# Mutating a nanobody against glycine cleavage system H protein

Target, the glycine cleavage system H protein from Flavobacteriaceae: MLQVPKNRYYTKDHLWLQKIGIYDFYVGITDFGQKELGTIDLIELTPKKKLLKEGTSWGVVYGINNILNLMTPFDCVILERNEELQKHITYINTAPYKYWFAILSSKIETASLLTYQEYKELTQ

Starting nanobody: QVKLEESGGGLVQAGGSLRLSCAASERSEDALYDAWFRQAPGAEREFVAVIGWLPGRTYYADSVKGRFTISRDNAKVTVYLQMNNLKREDTAVYFCAVLPSVGFVKDPNNYKYWGQGTQVTVSS

Predicted complex (target, then binder):
């Protein structure tokens, strides 16, 4: 059974976002995303402090079954990348909602993101 | 932008083989994946195979594993699909596609550049 926590926002491209400040969000990949990838063996993320436009790539996740290109969900800046992620890459498979990839900053309204219910309907 | 031309389709008896080719007009900096999809009449496009820049990263649909092989000749900027032991259910228009815009490389809705398609018909 796929996990879709109620206390997060989602995108069609299998990101979860958790608000942690006025403009700041943790971002990672969903349980659906890690299952479609299979065992993850490499993650490449764009450098921090780069201004990103909505719809552009900010990273790539390589799994044994699939490859996920990470879409910038809205105009934003990457404030931080999770530098420990590569050291513990398989934890993304077991606990995808604990292991964030980056912190994004944007003035976006959260109403433009998917709720957990909308994302459940998309993936189930 | 990138222009893709498929060739090698045709009529073949069940159990036979065909080799499809997809020539690209150029290799862009962001073109990380080359893929084959197919579409039978009345059906949606379905994933067949994908190859990344790293030669060892190939992925196949379950229905074609062990029968189809994707390969690339970087000098010719050409991607191939070797199709062996063909079955009637392999009858479809085959499309090559390059550079997923977002999301999973197996999802056809994520691809921006497509060839015109080449018909493969497998007779009994």

The site centred on the target strand from Ile67 to Asn69. The nanobody's CDR3 paired with it through Gly103 and Val105 and set Phe104 against a neighbouring patch that included target His14, Phe32 and Glu36. CDR1 Tyr33 and CDR2 Tyr59 rested on target Ile67, while CDR2 Arg57 formed a salt bridge with target Asp41.

All structures and binding outcomes here were predicted computationally, and none was measured. Each mutant was built on and compared with the parent sequence, the best design up to that point. Mutations are always in the nanobody, and numbering is sequential along each chain.

1. The predicted effect of p.Gly103Ser was a decrease in binding. This CDR3 glycine had made two hydrogen bonds to target Asn69, one of them backbone to backbone. The mutant could not be placed reliably, suggesting little room for a side chain where the chains met.

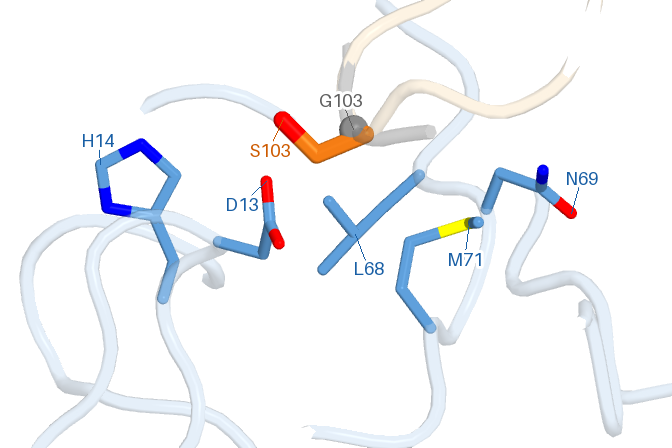
Close-up of p.Gly103Ser, with the old side chain in gray, the new one in orange and target residues, including Leu68 and Asn69, in blue. These views use one predicted model apiece and draw its polar contacts as dashes; the description keeps to bonds found in a majority of the models.

2. Against the parent sequence, p.Gly103Phe was predicted to make a much poorer binder. No dependable complex emerged, plausibly because a bulky ring kept the loop from reaching target Asn69.

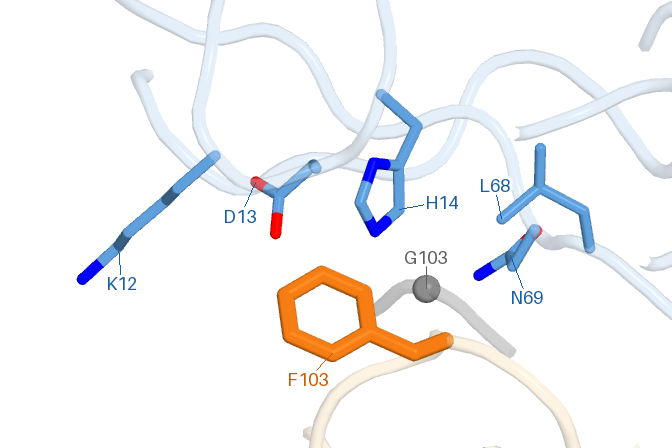
p.Gly103Phe beside target His14, Leu68 and Asn69.

3. Following p.Gly52Ala, the target was expected to be bound far better. In CDR2, Gly52 had lacked a steady target contact, and alanine only grazed target Ile67. So small a contact hardly explained the gain, though the methyl group may have filled a gap or steadied the backbone. This mutant became the parent sequence.

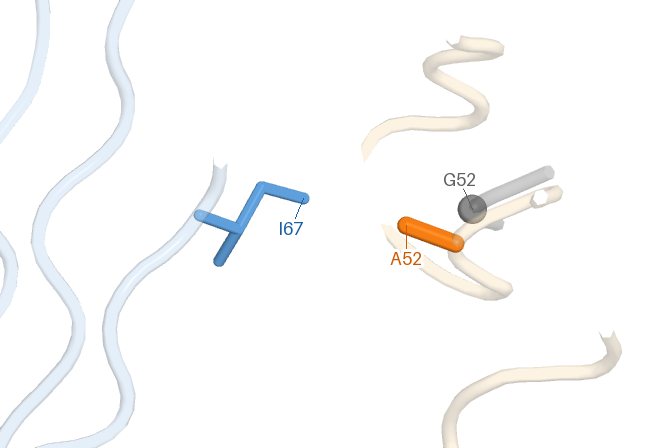
p.Gly52Ala beside target Ile67.

4. Modelling p.Arg57Tyr + p.Gly103Phe + p.Phe104Arg suggested far poorer binding. The mutations removed the charge that paired with target Asp41, enlarged the glycine facing target Asn69 and replaced a well-packed ring with a charged group. The binding mode became uncertain, and no single mutation could be blamed.

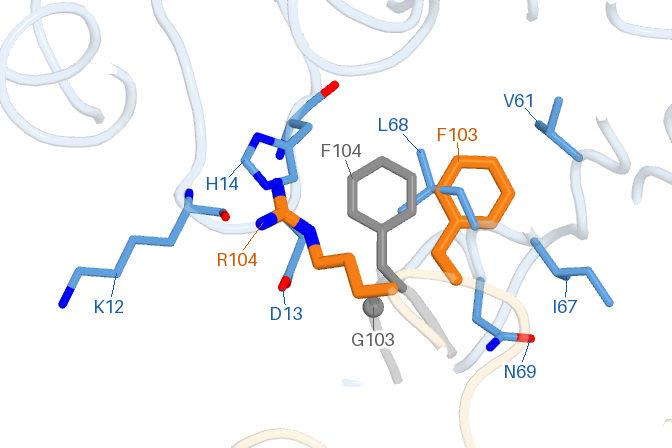
p.Gly103Phe + p.Phe104Arg laid onto the earlier design's pose, near target His14, Leu68 and Asn69.

5. With p.Tyr59Thr + p.Gly103Leu + p.Val105Ser applied, predicted binding was greatly reduced. Tyr59 had hydrogen-bonded to the backbone of target Gly63 and lain along Ile64 to Ile67, while Val105 had covered target Ile67. Smaller polar residues probably sacrificed that packing, but the glycine was also gone and the geometry was unresolved.

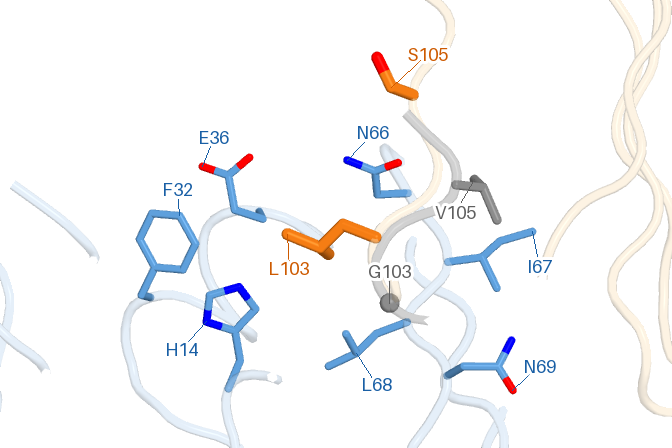
p.Gly103Leu + p.Val105Ser beside target Asn66, Ile67 and Asn69.

6. The computed effect of p.Phe104Arg was a large decrease in binding. The CDR3 phenylalanine had touched target His14, Phe32, Gly33, Glu36, Leu37, Asn66 and Leu68. Arginine gave no trustworthy arrangement, suggesting that this partly hydrophobic patch disfavoured a long charged group despite the acidic Glu36.

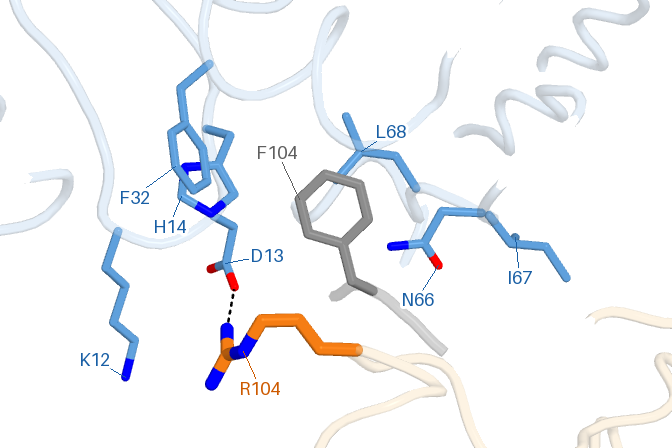
p.Phe104Arg beside target His14, Phe32 and Leu68.

7. Compared with the parent sequence, p.Phe104Val was predicted to yield a far weaker binder. No reliable placement was found. Valine kept the position hydrophobic, but its short, branched side chain probably could not reach across to target His14 and Glu36.

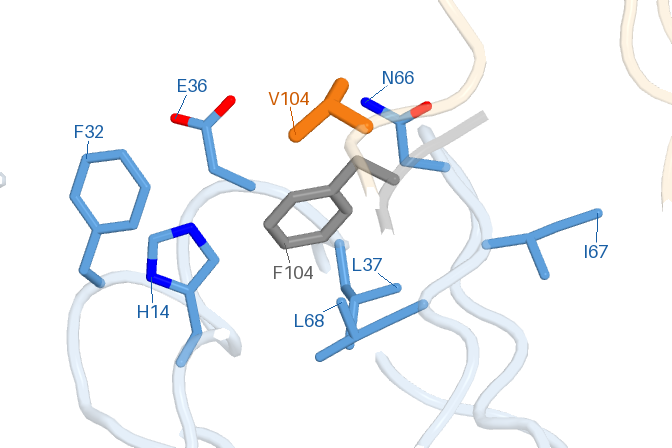
p.Phe104Val beside target His14, Glu36 and Leu68.

8. After p.Tyr33Phe + p.Ser101Lys + p.Phe104Leu, the target was expected to be bound less well. Leu104 retained target His14, Glu36, Asn66 and Leu68 but lost Phe32, Gly33 and Leu37. Phe33 gained target Val60, while positions 33 and 103 each lost a hydrogen bond to target Asn69. In CDR3, Lys101 brushed only target Met71, where serine had also skimmed Ser57 and Asn69. The individual costs could not be separated.

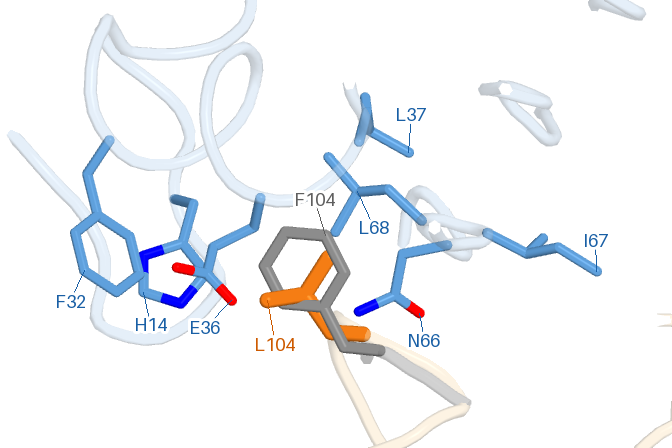
p.Phe104Leu beside target His14, Phe32 and Leu68.

9. Evaluating p.Gly103Val + p.Phe104Gln suggested much poorer predicted binding. The model did not settle on a complex. Valine may have crowded target Asn69, and polar glutamine may have been a poor substitute for the ring against target Leu68.

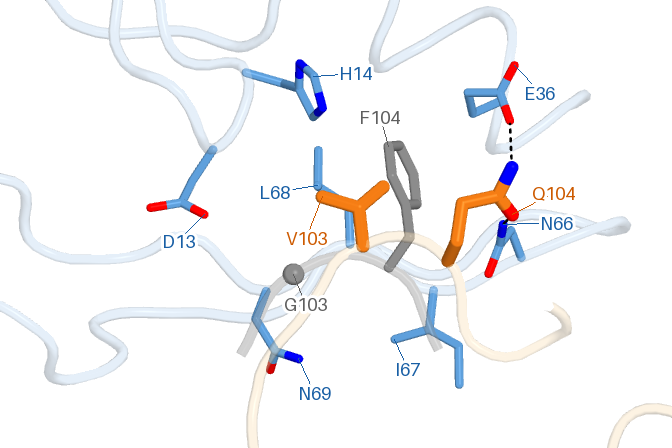
p.Gly103Val + p.Phe104Gln beside target His14, Leu68 and Asn69.

10. With p.Tyr33Phe applied, computed binding was roughly maintained. Removing the hydroxyl cost a hydrogen bond to target Asn69, and Gly103 lost one too. The ring stayed against target Ile67 and Asn69 and added Val60, while Arg57 reached target Leu42. New packing may have offset the lost bonds. The parent sequence was retained.

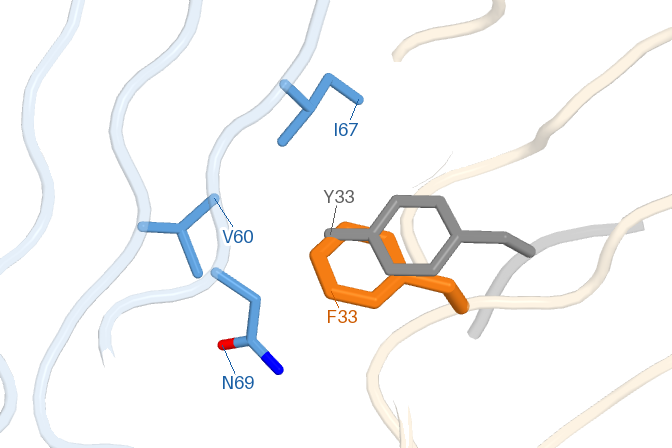
p.Tyr33Phe beside target Val60, Ile67 and Asn69.

11. The predicted result of p.Tyr59Ser + p.Gly103Ala was a steep fall in binding. The nanobody's position became uncertain. Serine was probably too short to cover target Ile64 to Ile67, and even a methyl at position 103 may have hindered backbone pairing.

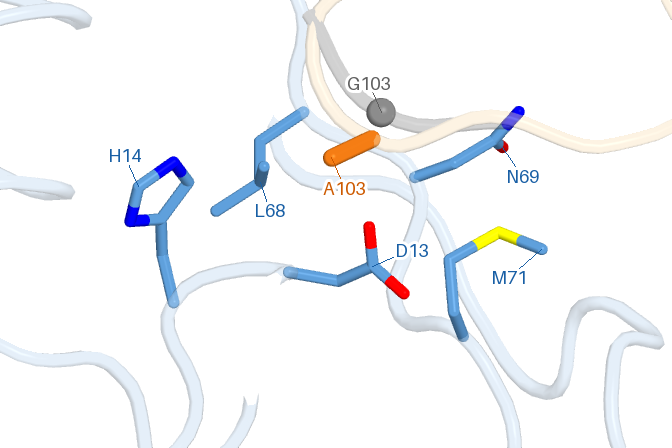
p.Gly103Ala beside target Leu68, Asn69 and Met71.

12. Against the parent sequence, p.Tyr33Ile + p.Tyr59Pro + p.Gly103Phe was predicted to leave a far poorer binder. Two rings that had contacted target Ile67 were gone, and no credible complex formed. The mutation at position 103 had already been very costly alone in an earlier background.

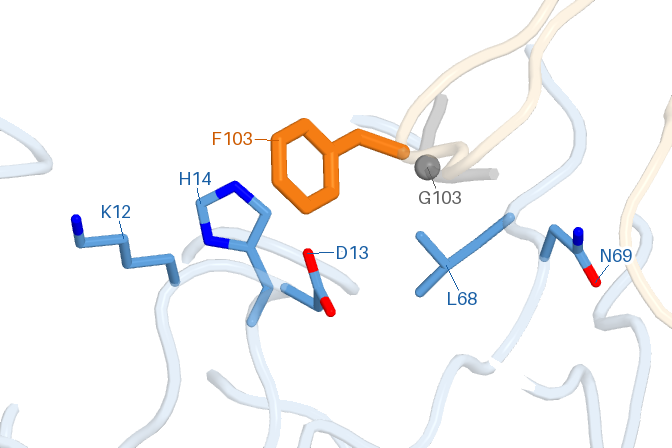
p.Gly103Phe beside target Asp13, His14 and Asn69.

13. Following p.Tyr33Leu, the target was expected to be bound far more weakly. Leucine scarcely reached target Ile67 and lost the contacts with Asn69. Val102 also left target Met71, and Gly103 lost a hydrogen bond to target Asn69. Since phenylalanine had been tolerated, the broad aromatic face seemed to matter more than the hydroxyl.

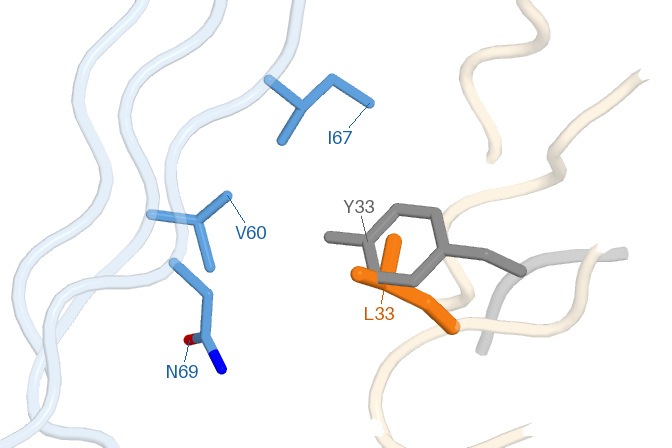
p.Tyr33Leu beside target Val60, Ile67 and Asn69.

14. Modelling p.Ala31Met + p.Val102Gly + p.Phe104Leu suggested better binding. CDR1 position 31 had no stable target contact before or after. Val102 had rested on target Met71, whereas glycine only skimmed it, Asp13 and Asn69. Leu104 covered less than phenylalanine, and Gly103 kept only its backbone-to-backbone bond. The contacts did not explain the gain, although glycine may have let CDR3 relax. All three mutations entered the parent sequence.

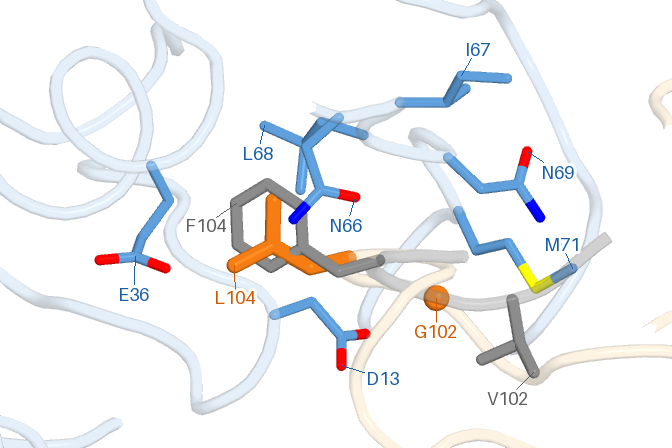
p.Val102Gly + p.Phe104Leu beside target Glu36, Leu68 and Met71.

15. With p.Gly103Ile + p.Val105Tyr applied, predicted binding was sharply reduced. The nanobody shifted and lost its backbone pairing with target Ile67 and Asn69. Ile103 displaced Leu104 from target His14 and Glu36, Tyr105 lay against target Asn66, and Tyr59 left target Ile64. The larger side chains apparently pushed the loop out of register.

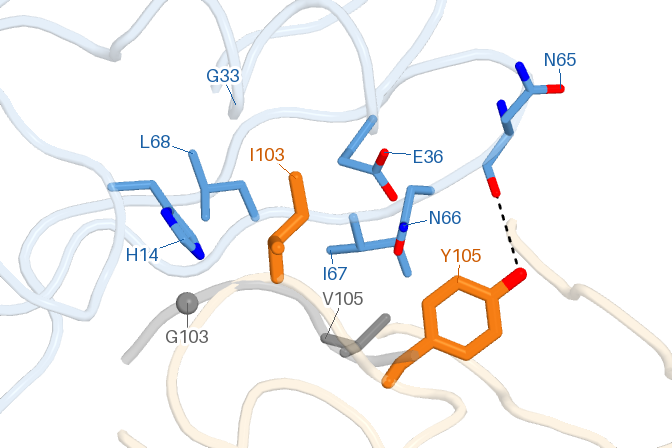
p.Gly103Ile + p.Val105Tyr beside target His14, Glu36 and Asn66.

16. The computed effect of p.Tyr33Phe + p.Leu54Arg was an increase in binding. Phe33 added hydrophobic contact with target Val60, and Arg57 gained target Leu42. In CDR2, position 54 exchanged a backbone hydrogen bond to target Tyr62 for glancing contacts with Tyr62 and Glu44. Attraction between arginine and that glutamate may have helped, but p.Leu54Arg was never tested alone. Both mutations were carried forward.

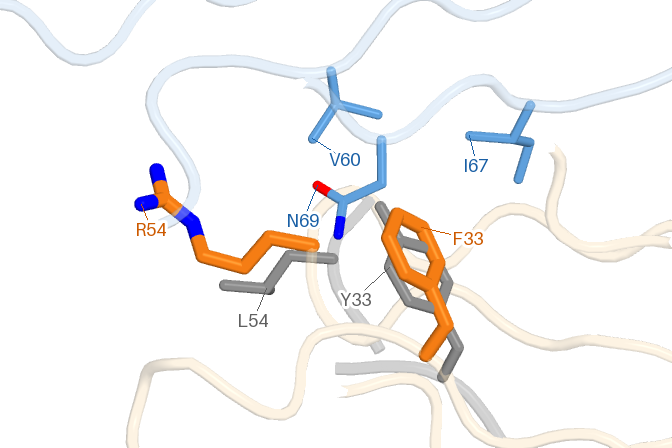
p.Tyr33Phe + p.Leu54Arg with target Val60, Ile67 and Asn69.

17. Relative to the parent sequence, p.Pro108Arg was predicted to leave binding about unchanged. Neither residue at this CDR3 position engaged the target steadily, which may explain the tolerance, although nanobody Pro55 gained contact with target Leu42. The mutation was not kept.

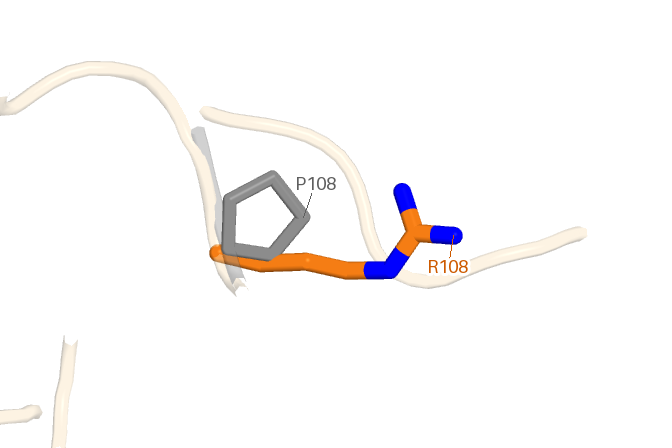
p.Pro108Arg, with no target residue near enough to be drawn.

18. Following p.Ser101Gly, the target was expected to be bound about as well as before. Position 101 hydrogen-bonded to target Asn69 through its backbone, which glycine did too, so the serine side chain seemed dispensable. The parent sequence stayed as it was.

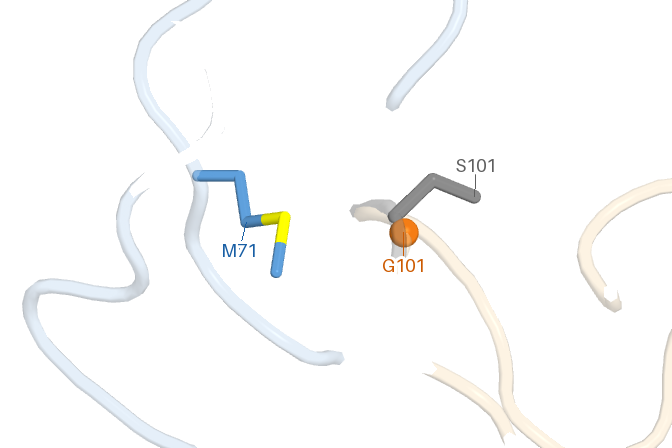
p.Ser101Gly beside target Met71.

The best design was mutant 16, carrying p.Ala31Met + p.Tyr33Phe + p.Gly52Ala + p.Leu54Arg + p.Val102Gly + p.Phe104Leu. It was predicted to bind far better than the starting nanobody, with a confidently modelled interface.

Final sequence: QVKLEESGGGLVQAGGSLRLSCAASERSEDMLFDAWFRQAPGAEREFVAVIAWRPGRTYYADSVKGRFTISRDNAKVTVYLQMNNLKREDTAVYFCAVLPSGGLVKDPNNYKYWGQGTQVTVSS

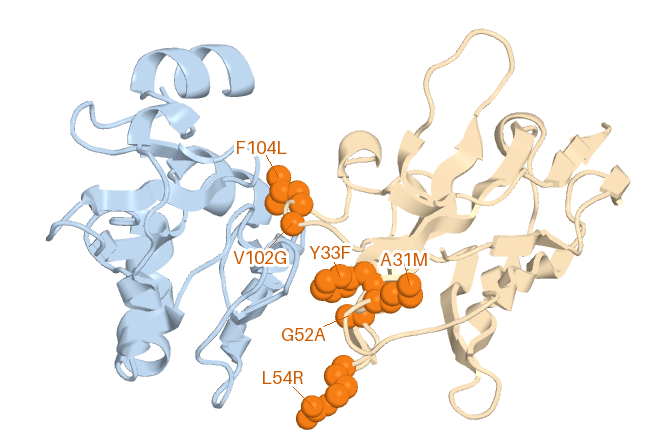
The whole final complex, with the target in pale blue, the nanobody in pale orange and side chains that differ from the start as orange spheres.

Overall, the predictions favoured a binder whose CDR3 backbone paired with target Ile67 and Asn69, using glycine at 103 and valine at 105. Position 104 called for a sizeable hydrophobic side chain against target His14, Glu36 and Leu68: phenylalanine, or leucine when accompanied by Met31 and Gly102. An aromatic ring was preferred at 33, and alanine over glycine at 52. Arg57 at target Asp41, Tyr59 along target Gly63 to Ile67, and Lys106 at target Asn65 and Asn66 completed the interface, though none of these, nor Val105, was mutated alone. Arg54 was favoured together with Phe33. The predictions argued against any side chain at 103, arginine or valine at 104, and leucine at 33.